# Substitutions in a nanobody designed against a Campylobacterales beta-lactamase

The target is a protein from Campylobacterales annotated as a beta-lactamase, and the sequence used here may be just one domain of it. The site is mostly helical and mixes hydrophobic side chains with charged ones. The binder is a 119-residue nanobody (VHH).

Target sequence: MKKVLTLLLLTASVLLAESHSTTTSALKILKETQSTATYEAFYALAQSGDLDAQALLGEMYLDGIGVSEDYAKAFKWLSNAAKKGDPQAEYLLGHMYENGLYVSADVAKAVEWYTKAAQGGDIMAQYSLALIYKEGKGNVAKDMQKAFKWLKMVERDKDTLIKTAMK

Starting nanobody: EVQLVESGGGLVQPGGSLRLSCAASGRTISTYAVGWFRQAPGQEREFVALIIGRGVLTDYSDSAKGRFTISRDNAKNTVYLQMNSLKPEDTGVYFCAAIGTSGDYEVYWGQGTQVTVSS

In silico complex, binder last:
């Protein structure tokens, strides 16, 4: 995470230095420059085995951030990181199964990946599980007891986030 | 690292509205929790609003509920705080924070933007 953030900061510094161009031209150059440098930085770290970088690169392909959206590449990078236990990758892989992105939708499989992420403390995975169990979805039946269990964990961990930020 | 820049503060009359922006650079913040916090002179920093993930999960302090709305635009890597029905008690410096949601809860702060509600 720190290595990826450092590379992103270096990219942002280059983009800010070019902001003296005309407003329209500067904004266009900024977007184009940020996208290329961001991809190259993430790719180099991901190739070296950095799990945070693999998860972030997978997210970039999933959302089309800095690269064109590409679910096949997102699935490849996220699967690599998720199998090694990266919680963000586990969450995003679950998201791909829940919504049928590149793979056929399989909510039960999404729940398997979300549960790993949620047990590792990922608040978004906890919330996704709560919503799935609250309403039922696909091949997963409604289960209000499980929904409340995950909602309680979301609330606890939200409180911890807020308290941590306020220190 | 994430760098955050707040904007949109200013002087407004009671009952007025302001929209604060928190623009992120250095990294996409779509997977971060993003919070707004405020600090009045001589007071401790206090929580205002929180948005988690892709914008589905939100939370507000009691003083913000019903008047403030937090939202995010992931394409612009920006989080917003729409503040309506402003009161003199809302005066202070408003900071945004990006907070990691897994494990270590790393926190990155902006520099703050002044909001003054003057009767």
């Amino acid at each position: 995470m720190k290595k990826v953030l450092t590379l992103l900061l270096l990219t942002a510094s280059v983009l800010l230095a070019e902001s003296h161009s005309t407003t329209t031209s500067a904004l266009k150059i900024l977007k184009e420059t940020q996208s290329t440098a961001t991809y190259e930085a993430f790719y180099a770290l991901a190739q070296s085995g950095d799990l945070d970088a693999q998860a972030l690169l997978g997210e970039m392909y999933l959302d089309g951030i800095g690269v064109s959206e590409d679910y096949a590449k997102a699935f490849k990078w996220l699967s690599n990181a998720a199998k090694k236990g990266d919680p963000q990758a586990e969450y995003l892989l679950g998201h791909m199964y829940e919504n049928g992105l590149y793979v056929s939708a399989d909510v039960a499989k999404a729940v398997e990946w979300y549960t790993k992420a949620a047990q590792g403390g990922d608040i978004m995975a906890q919330y996704s599980l709560a919503l799935i169990y609250k309403e039922g979805k696909g091949n997963v039946a409604k289960d209000m007891q499980k929904a409340f269990k995950w909602l309680k964990m979301v609330e606890r961990d939200k409180d911890t986030l807020i308290k941590t930020a306020m220190k | 690292e994430v760098q955050l820049v707040e904007s949109g503060g200013g002087l407004v009359q009671p009952g007025g509205s302001l929209r604060l922006s928190c623009a992120a650079s250095g990294r996409t913040i779509s997977t971060y929790a993003v919070g707004w916090f405020r600090q009045a002179p001589g007071q401790e920093r206090e929580f205002v609003a929180l948005i988690i993930g892709r914008g589905v999960l939100t939370d507000y302090s009691d003083s913000a509920k019903g008047r403030f709305t937090i939202s995010r635009d992931n394409a612009k890597n920006t989080v917003y705080l729409q503040m309506n029905s402003l009161k003199p008690e809302d005066t202070g410096v408003y900071f945004c924070a990006a907070i990691g949601t897994s494990g270590d809860y790393e926190v990155y702060w902006g520099q703050g933007t002044q909001v003054t509600v003057s009767s």

Every structure and binding effect below comes from computer prediction, and none has been measured. Numbering runs sequentially along each chain and follows no antibody scheme.

At the start, the nanobody's framework residues F37, F47 and W109 cover target I162, A165 and M166, with CDR3 alongside on target L161. CDR2 forms salt bridges from R54 to target D63 and from D59 to target K158. Substitutions are always in the nanobody, and each trial is compared with the parent sequence, meaning the best design so far.

## Trial 1: T58Q + Y108I

This pair is predicted to be tolerated. In CDR2, Q58 only grazes target K158, as threonine did. In CDR3, Y108 rests on target L5, whereas isoleucine finds no lasting partner. The nanobody repositions, and its R27 picks up target K31. The tyrosine contact seems dispensable in this combination, but with no gain, the parent sequence stays.

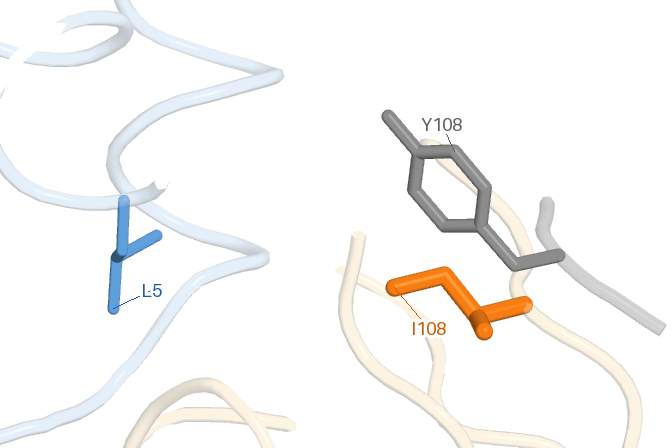
Y108I near target L5, with the old side chain in gray, the new one in orange and target residues in blue. Only one of the repeated predictions is pictured each time, with dashes for its possible hydrogen bonds; a bond that most other predictions lack is treated as absent in the text.

## Trial 2: Y108P

Computed binding goes down, and the substitution is dropped. Proline also gives up target L5, and as the pose changes, CDR3 loses both the hydrogen bond from S102 to target D122 and the contact from Y105 to target T160.

Isoleucine lost L5 without an overall penalty, so that contact is an unlikely explanation. More plausibly, proline's constrained backbone and missing amide hydrogen disturb the base of CDR3.

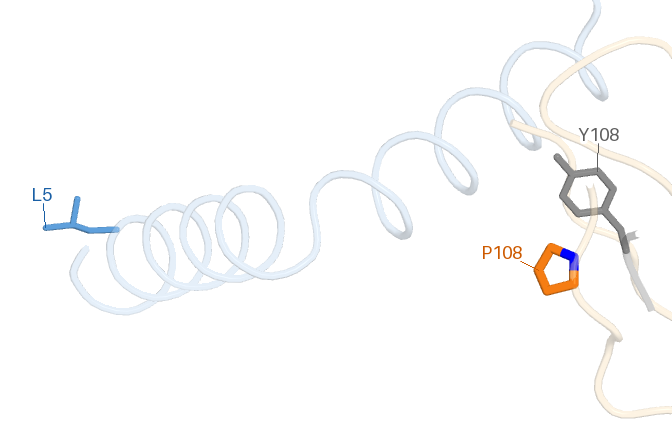
Y108P with target L5.

## Trial 3: Y105R

Predicted affinity is about unchanged. The CDR3 tyrosine lies across target T160, L161 and T164, while arginine keeps only L161. The binder moves, and its S102 no longer hydrogen-bonds to target D122. Arginine's long aliphatic stem may replace enough of the ring's packing to break even. The parent sequence keeps Y105.

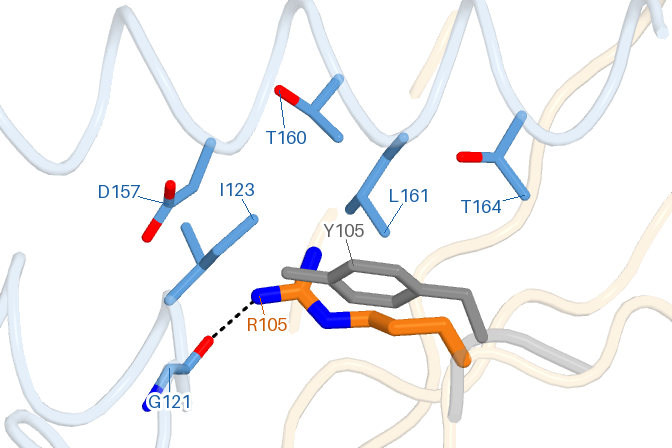
Y105R among target G121, I123, D157, T160, L161 and T164.

## Trial 4: Y32F + T101I

Computed binding holds roughly level. In CDR1, Y32 brushes target M1 and L5, and phenylalanine makes no consistent contact. In CDR3, T101 sits lightly against target G121, D122, I123 and L161, whereas isoleucine settles on L161 in an altered pose. Pairing two hydrophobic side chains is sensible chemistry, but it brings no net benefit here, and neither substitution is kept.

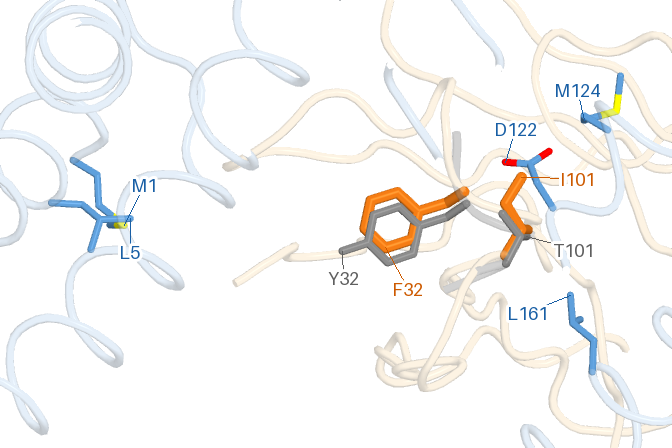
T101I and Y32F with target M1, L5, D122, M124 and L161.

## Trial 5: G53D + D59E

This variant is predicted to bind more weakly. Both positions are in CDR2. D53 presses against target M124, which glycine only skimmed. E59 of the nanobody preserves the salt bridge to target K158 but lies near the like charge of target E155. The pose adjusts, with binder T31 hydrogen-bonding to target E59 and binder S102 resting on target D122.

Placing a carboxylate against methionine could be costly, as could the longer acid's position, and the trial cannot separate them. Both are discarded.

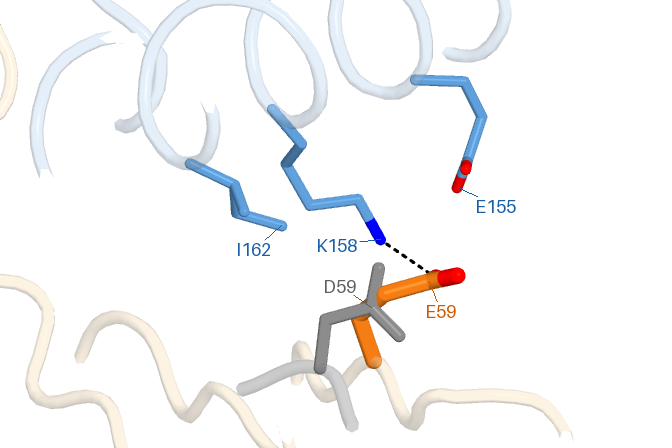
D59E beside target E155, K158 and I162.

## Trial 6: L57Q + E106D

The pair is predicted to be damaging. In the parent sequence, CDR2's L57 lightly touches target I123, Y127, V154 and K158, and CDR3's E106 grazes target M1. The variant cannot be placed reliably on the target, so there are no new contacts to interpret. Those faint original contacts do not explain the decline, and the parent sequence stands.

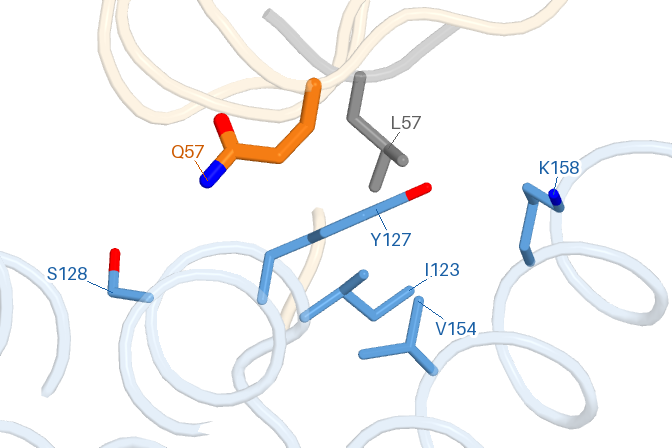
L57Q with target I123, Y127, S128, V154 and K158.

## Trial 7: L57E + G100R

These substitutions are predicted to be tolerated. E57 lies against target Y127 and V154 and forms a salt bridge with K158, although it also approaches target E155. In CDR3, R100 brushes target L56 and Q88 as well as L161, which glycine already grazed. In the rearranged complex, binder L50 reaches target L161, T101 makes a backbone hydrogen bond with target I123, and S102 leans on target D122.

Position 57 can therefore accept a polar residue, at least in this pairing. The extra contacts bring no clear gain, and neither substitution is carried forward.

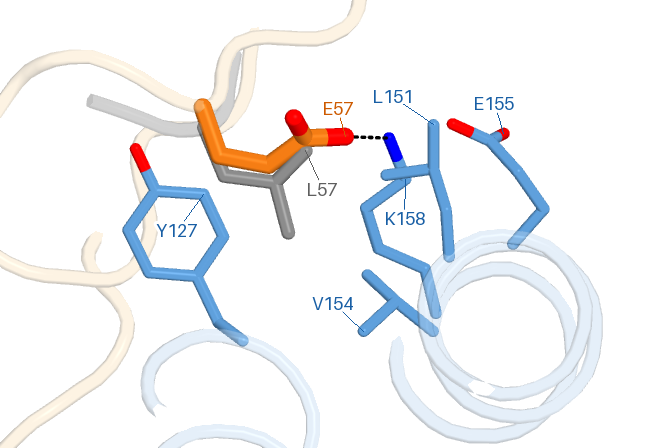
L57E with target Y127, L151, V154, E155 and K158, with the old binder superimposed on the new pose.

## Trial 8: T28A + D104P

Predicted affinity rises. In CDR1, alanine keeps the contact that threonine had with target I65. In CDR3, neither aspartate nor proline at 104 engages the target consistently.

The differences appear elsewhere as the nanobody resettles. Its T101 gains a backbone-to-backbone hydrogen bond with target I123, T31 lies against target E59, and S102 trades its hydrogen bond to target D122 for packing. The bond from binder S30 to target E59 disappears. Proline may stabilize a useful loop shape, or the smaller alanine may ease the fit, but neither is tested alone. This variant becomes the parent sequence.

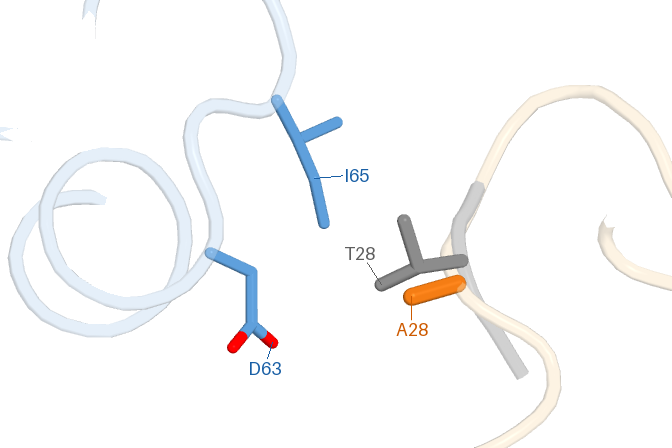
T28A near target D63 and I65, with the old binder overlaid on the new pose.

## Trial 9: R27A + D59G

Predicted affinity falls. CDR1's R27 rests on target L56, despite the nearby positive charge of target K31, and alanine loses that contact. Glycine at 59 gives up the salt bridge to target K158 and hardly reaches it. Binder Y105 also leaves target T160.

Both original residues sit near like charges, with D59 close to target E155, yet removing them together apparently costs more than it relieves. The parent sequence keeps both.

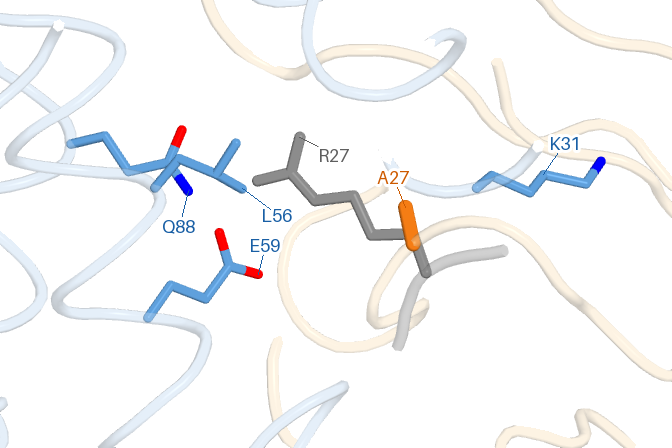
R27A with target K31, L56, E59 and Q88.

## Trial 10: S30R + L50A

Computed binding goes down sharply. S30 in CDR1 has only marginal contact with target D63 and M124, while L50 in CDR2 sits against target K158 and I162. No dependable pose emerges for the variant. Alanine might leave a cavity where leucine was, or arginine might be too bulky for position 30. Either remains conjecture, and the pair is dropped.

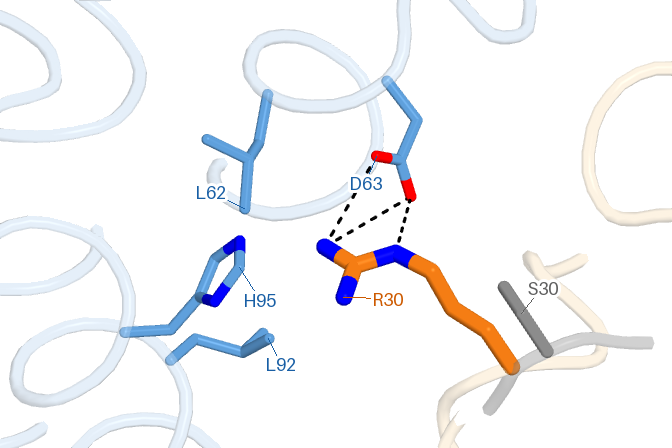
S30R near target L62, D63, L92 and H95.

## Trial 11: S30T + G55D

This pair is predicted to be advantageous. T30 skims target D63 and M124 much as serine did. In CDR2, G55 has no regular partner, whereas aspartate hydrogen-bonds to target S128 and lies against L131, though near the negative charge of target E98.

A carboxylate is a good acceptor for a serine hydroxyl, which makes D55 the more visible explanation, but a contribution from T30 cannot be excluded. Both enter the parent sequence.

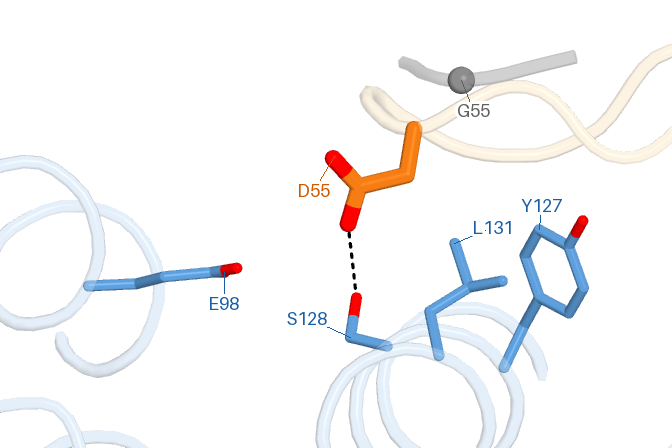
G55D with target E98, Y127, S128 and L131.

## Trial 12: T30I + D59N

Predicted affinity decreases. Isoleucine at 30 loses threonine's light contacts with target D63 and M124. N59 still lies against target K158, but a neutral hydrogen bond replaces the salt bridge.

Glutamate, glycine and asparagine at 59 have now each appeared in a variant predicted to be weaker. That suggests both the charge and the length of aspartate matter, although each came with another substitution. The parent sequence is unchanged.

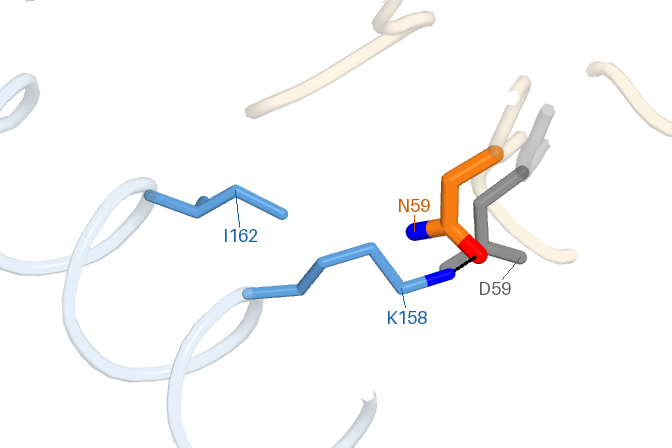
D59N beside target K158 and I162.

## Trial 13: T30S + S102D

The variant is predicted to bind far more weakly. S30 keeps only a faint contact with target M124. In CDR3, S102 lies lightly against target G121 and D122, while aspartate leaves them and just grazes target P87.

Repulsion from target D122 is a plausible cause, especially as serine at 30 served in earlier parent sequences, but S102D is not tested alone. Neither substitution is kept.

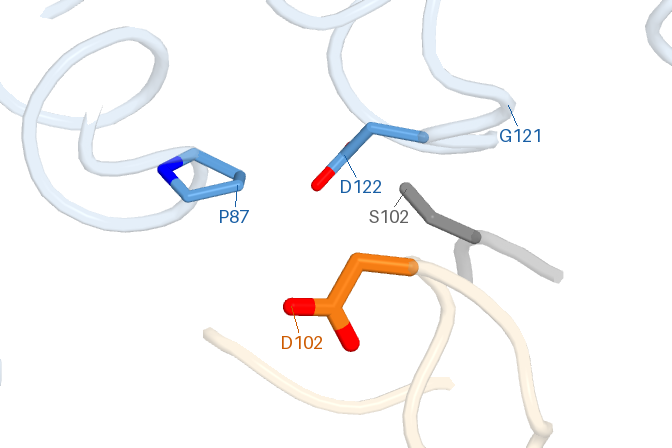
S102D with target P87, G121 and D122.

## Trial 14: V107I

Computed binding goes up. Valine at this CDR3 position touches target A165, and isoleucine extends to T164 as well. Elsewhere, binder D55 gains contact with target Y127, while binder I99 loses A165.

This substitution comes alone, so the gain belongs to it. The additional carbon probably fills space against the target helix while preserving valine's branched, hydrophobic character. I107 joins the parent sequence.

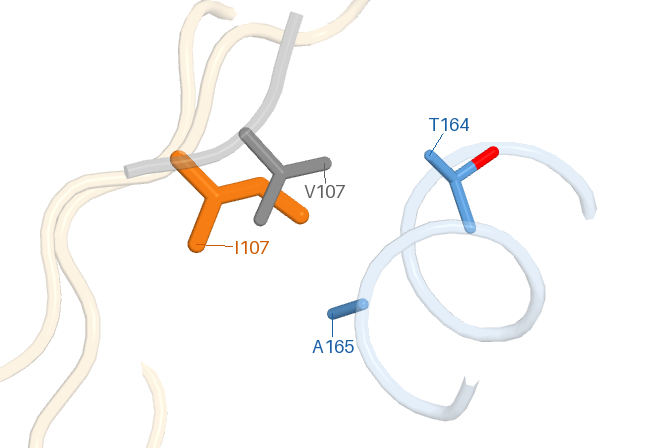
V107I against target T164 and A165.

## Trial 15: I52M + G100T

The variant is predicted to bind more tightly. In the parent sequence, CDR2's I52 rests on target I123, and the longer, more flexible methionine covers M124 too. T100 only brushes target L161, like glycine. Binder R54 exchanges packing against target Y91 for a hydrogen bond involving backbone, Y105 hydrogen-bonds to the backbone of target D157, and L50 loses target L161.

Methionine may fit this hydrophobic patch better, and threonine may steady CDR3, but their shares are unknown. Both are carried forward.

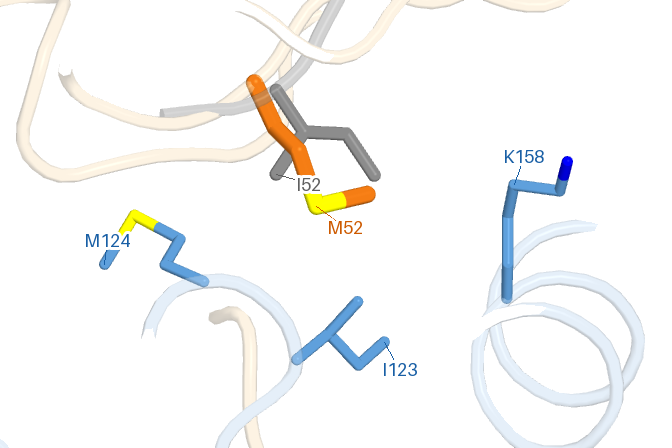
I52M with target I123, M124 and K158.

## Trial 16: R54F + L57I

This pair is predicted to be damaging. R54 combines a salt bridge to target D63, the hydrogen bond with Y91, and packing against L92 and H95. Phenylalanine lies against target Y91, L92 and H95 but makes neither polar interaction. I57 contacts target Y127 just as leucine does. Binder M52 gains target K158, while D55 loses packing against target S128.

The loss of arginine's polar interactions is the likelier cause, though L57I may contribute. The parent sequence stays.

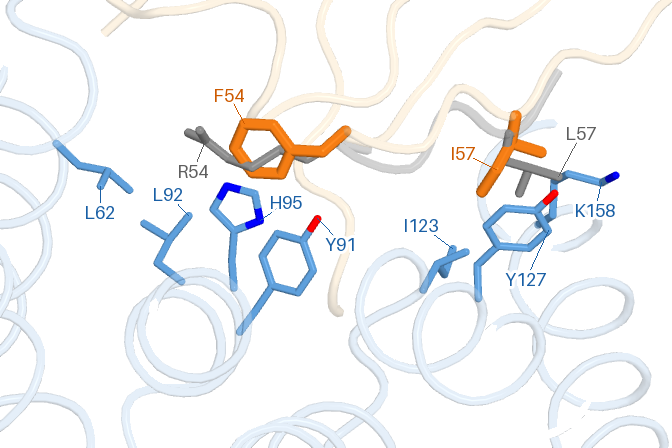
R54F and L57I with target L62, Y91, L92, H95, I123, Y127 and K158.

## The resulting design

The best design comes from trial 15 and carries T28A + S30T + I52M + G55D + G100T + D104P + V107I. Its predicted affinity is far higher than that of the starting nanobody, and its interface is modelled with confidence.

Final sequence: EVQLVESGGGLVQPGGSLRLSCAASGRAITTYAVGWFRQAPGQEREFVALIMGRDVLTDYSDSAKGRFTISRDNAKNTVYLQMNSLKPEDTGVYFCAAITTSGPYEIYWGQGTQVTVSS

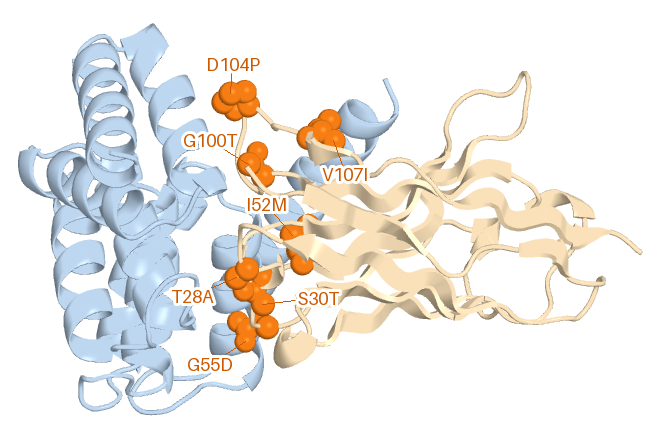
The whole final complex, with the target in pale blue, the binder in pale orange and the side chains that differ from the start as orange spheres.

## What this target wants from a binder

The predictions favor broad hydrophobic coverage of the target helix from T160 to M166. The nanobody supplies it through F37, F47, L50, I99, Y105, I107 and W109. The cleanest evidence is for isoleucine over valine at 107, while arginine is tolerated at 105. Methionine at binder position 52 appears to suit the neighboring target I123 and M124.

Around that core, the favored designs have specific polar partners: binder R54 for target D63, a short acid at 59 for target K158, and D55 for target S128. In the final model, binder R27 and T31 engage target E59, and T101 pairs with the backbone of target I123. Small, uncharged residues appear suitable at binder positions 28, 30 and 102, and proline fits at 104.

The predictions argue against proline at binder position 108. Less certainly, because these substitutions came in pairs, they disfavor an acid at 102 beside target D122, an acid at 53 against target M124, trimming L50 or R27 to alanine, and replacing R54 or D59.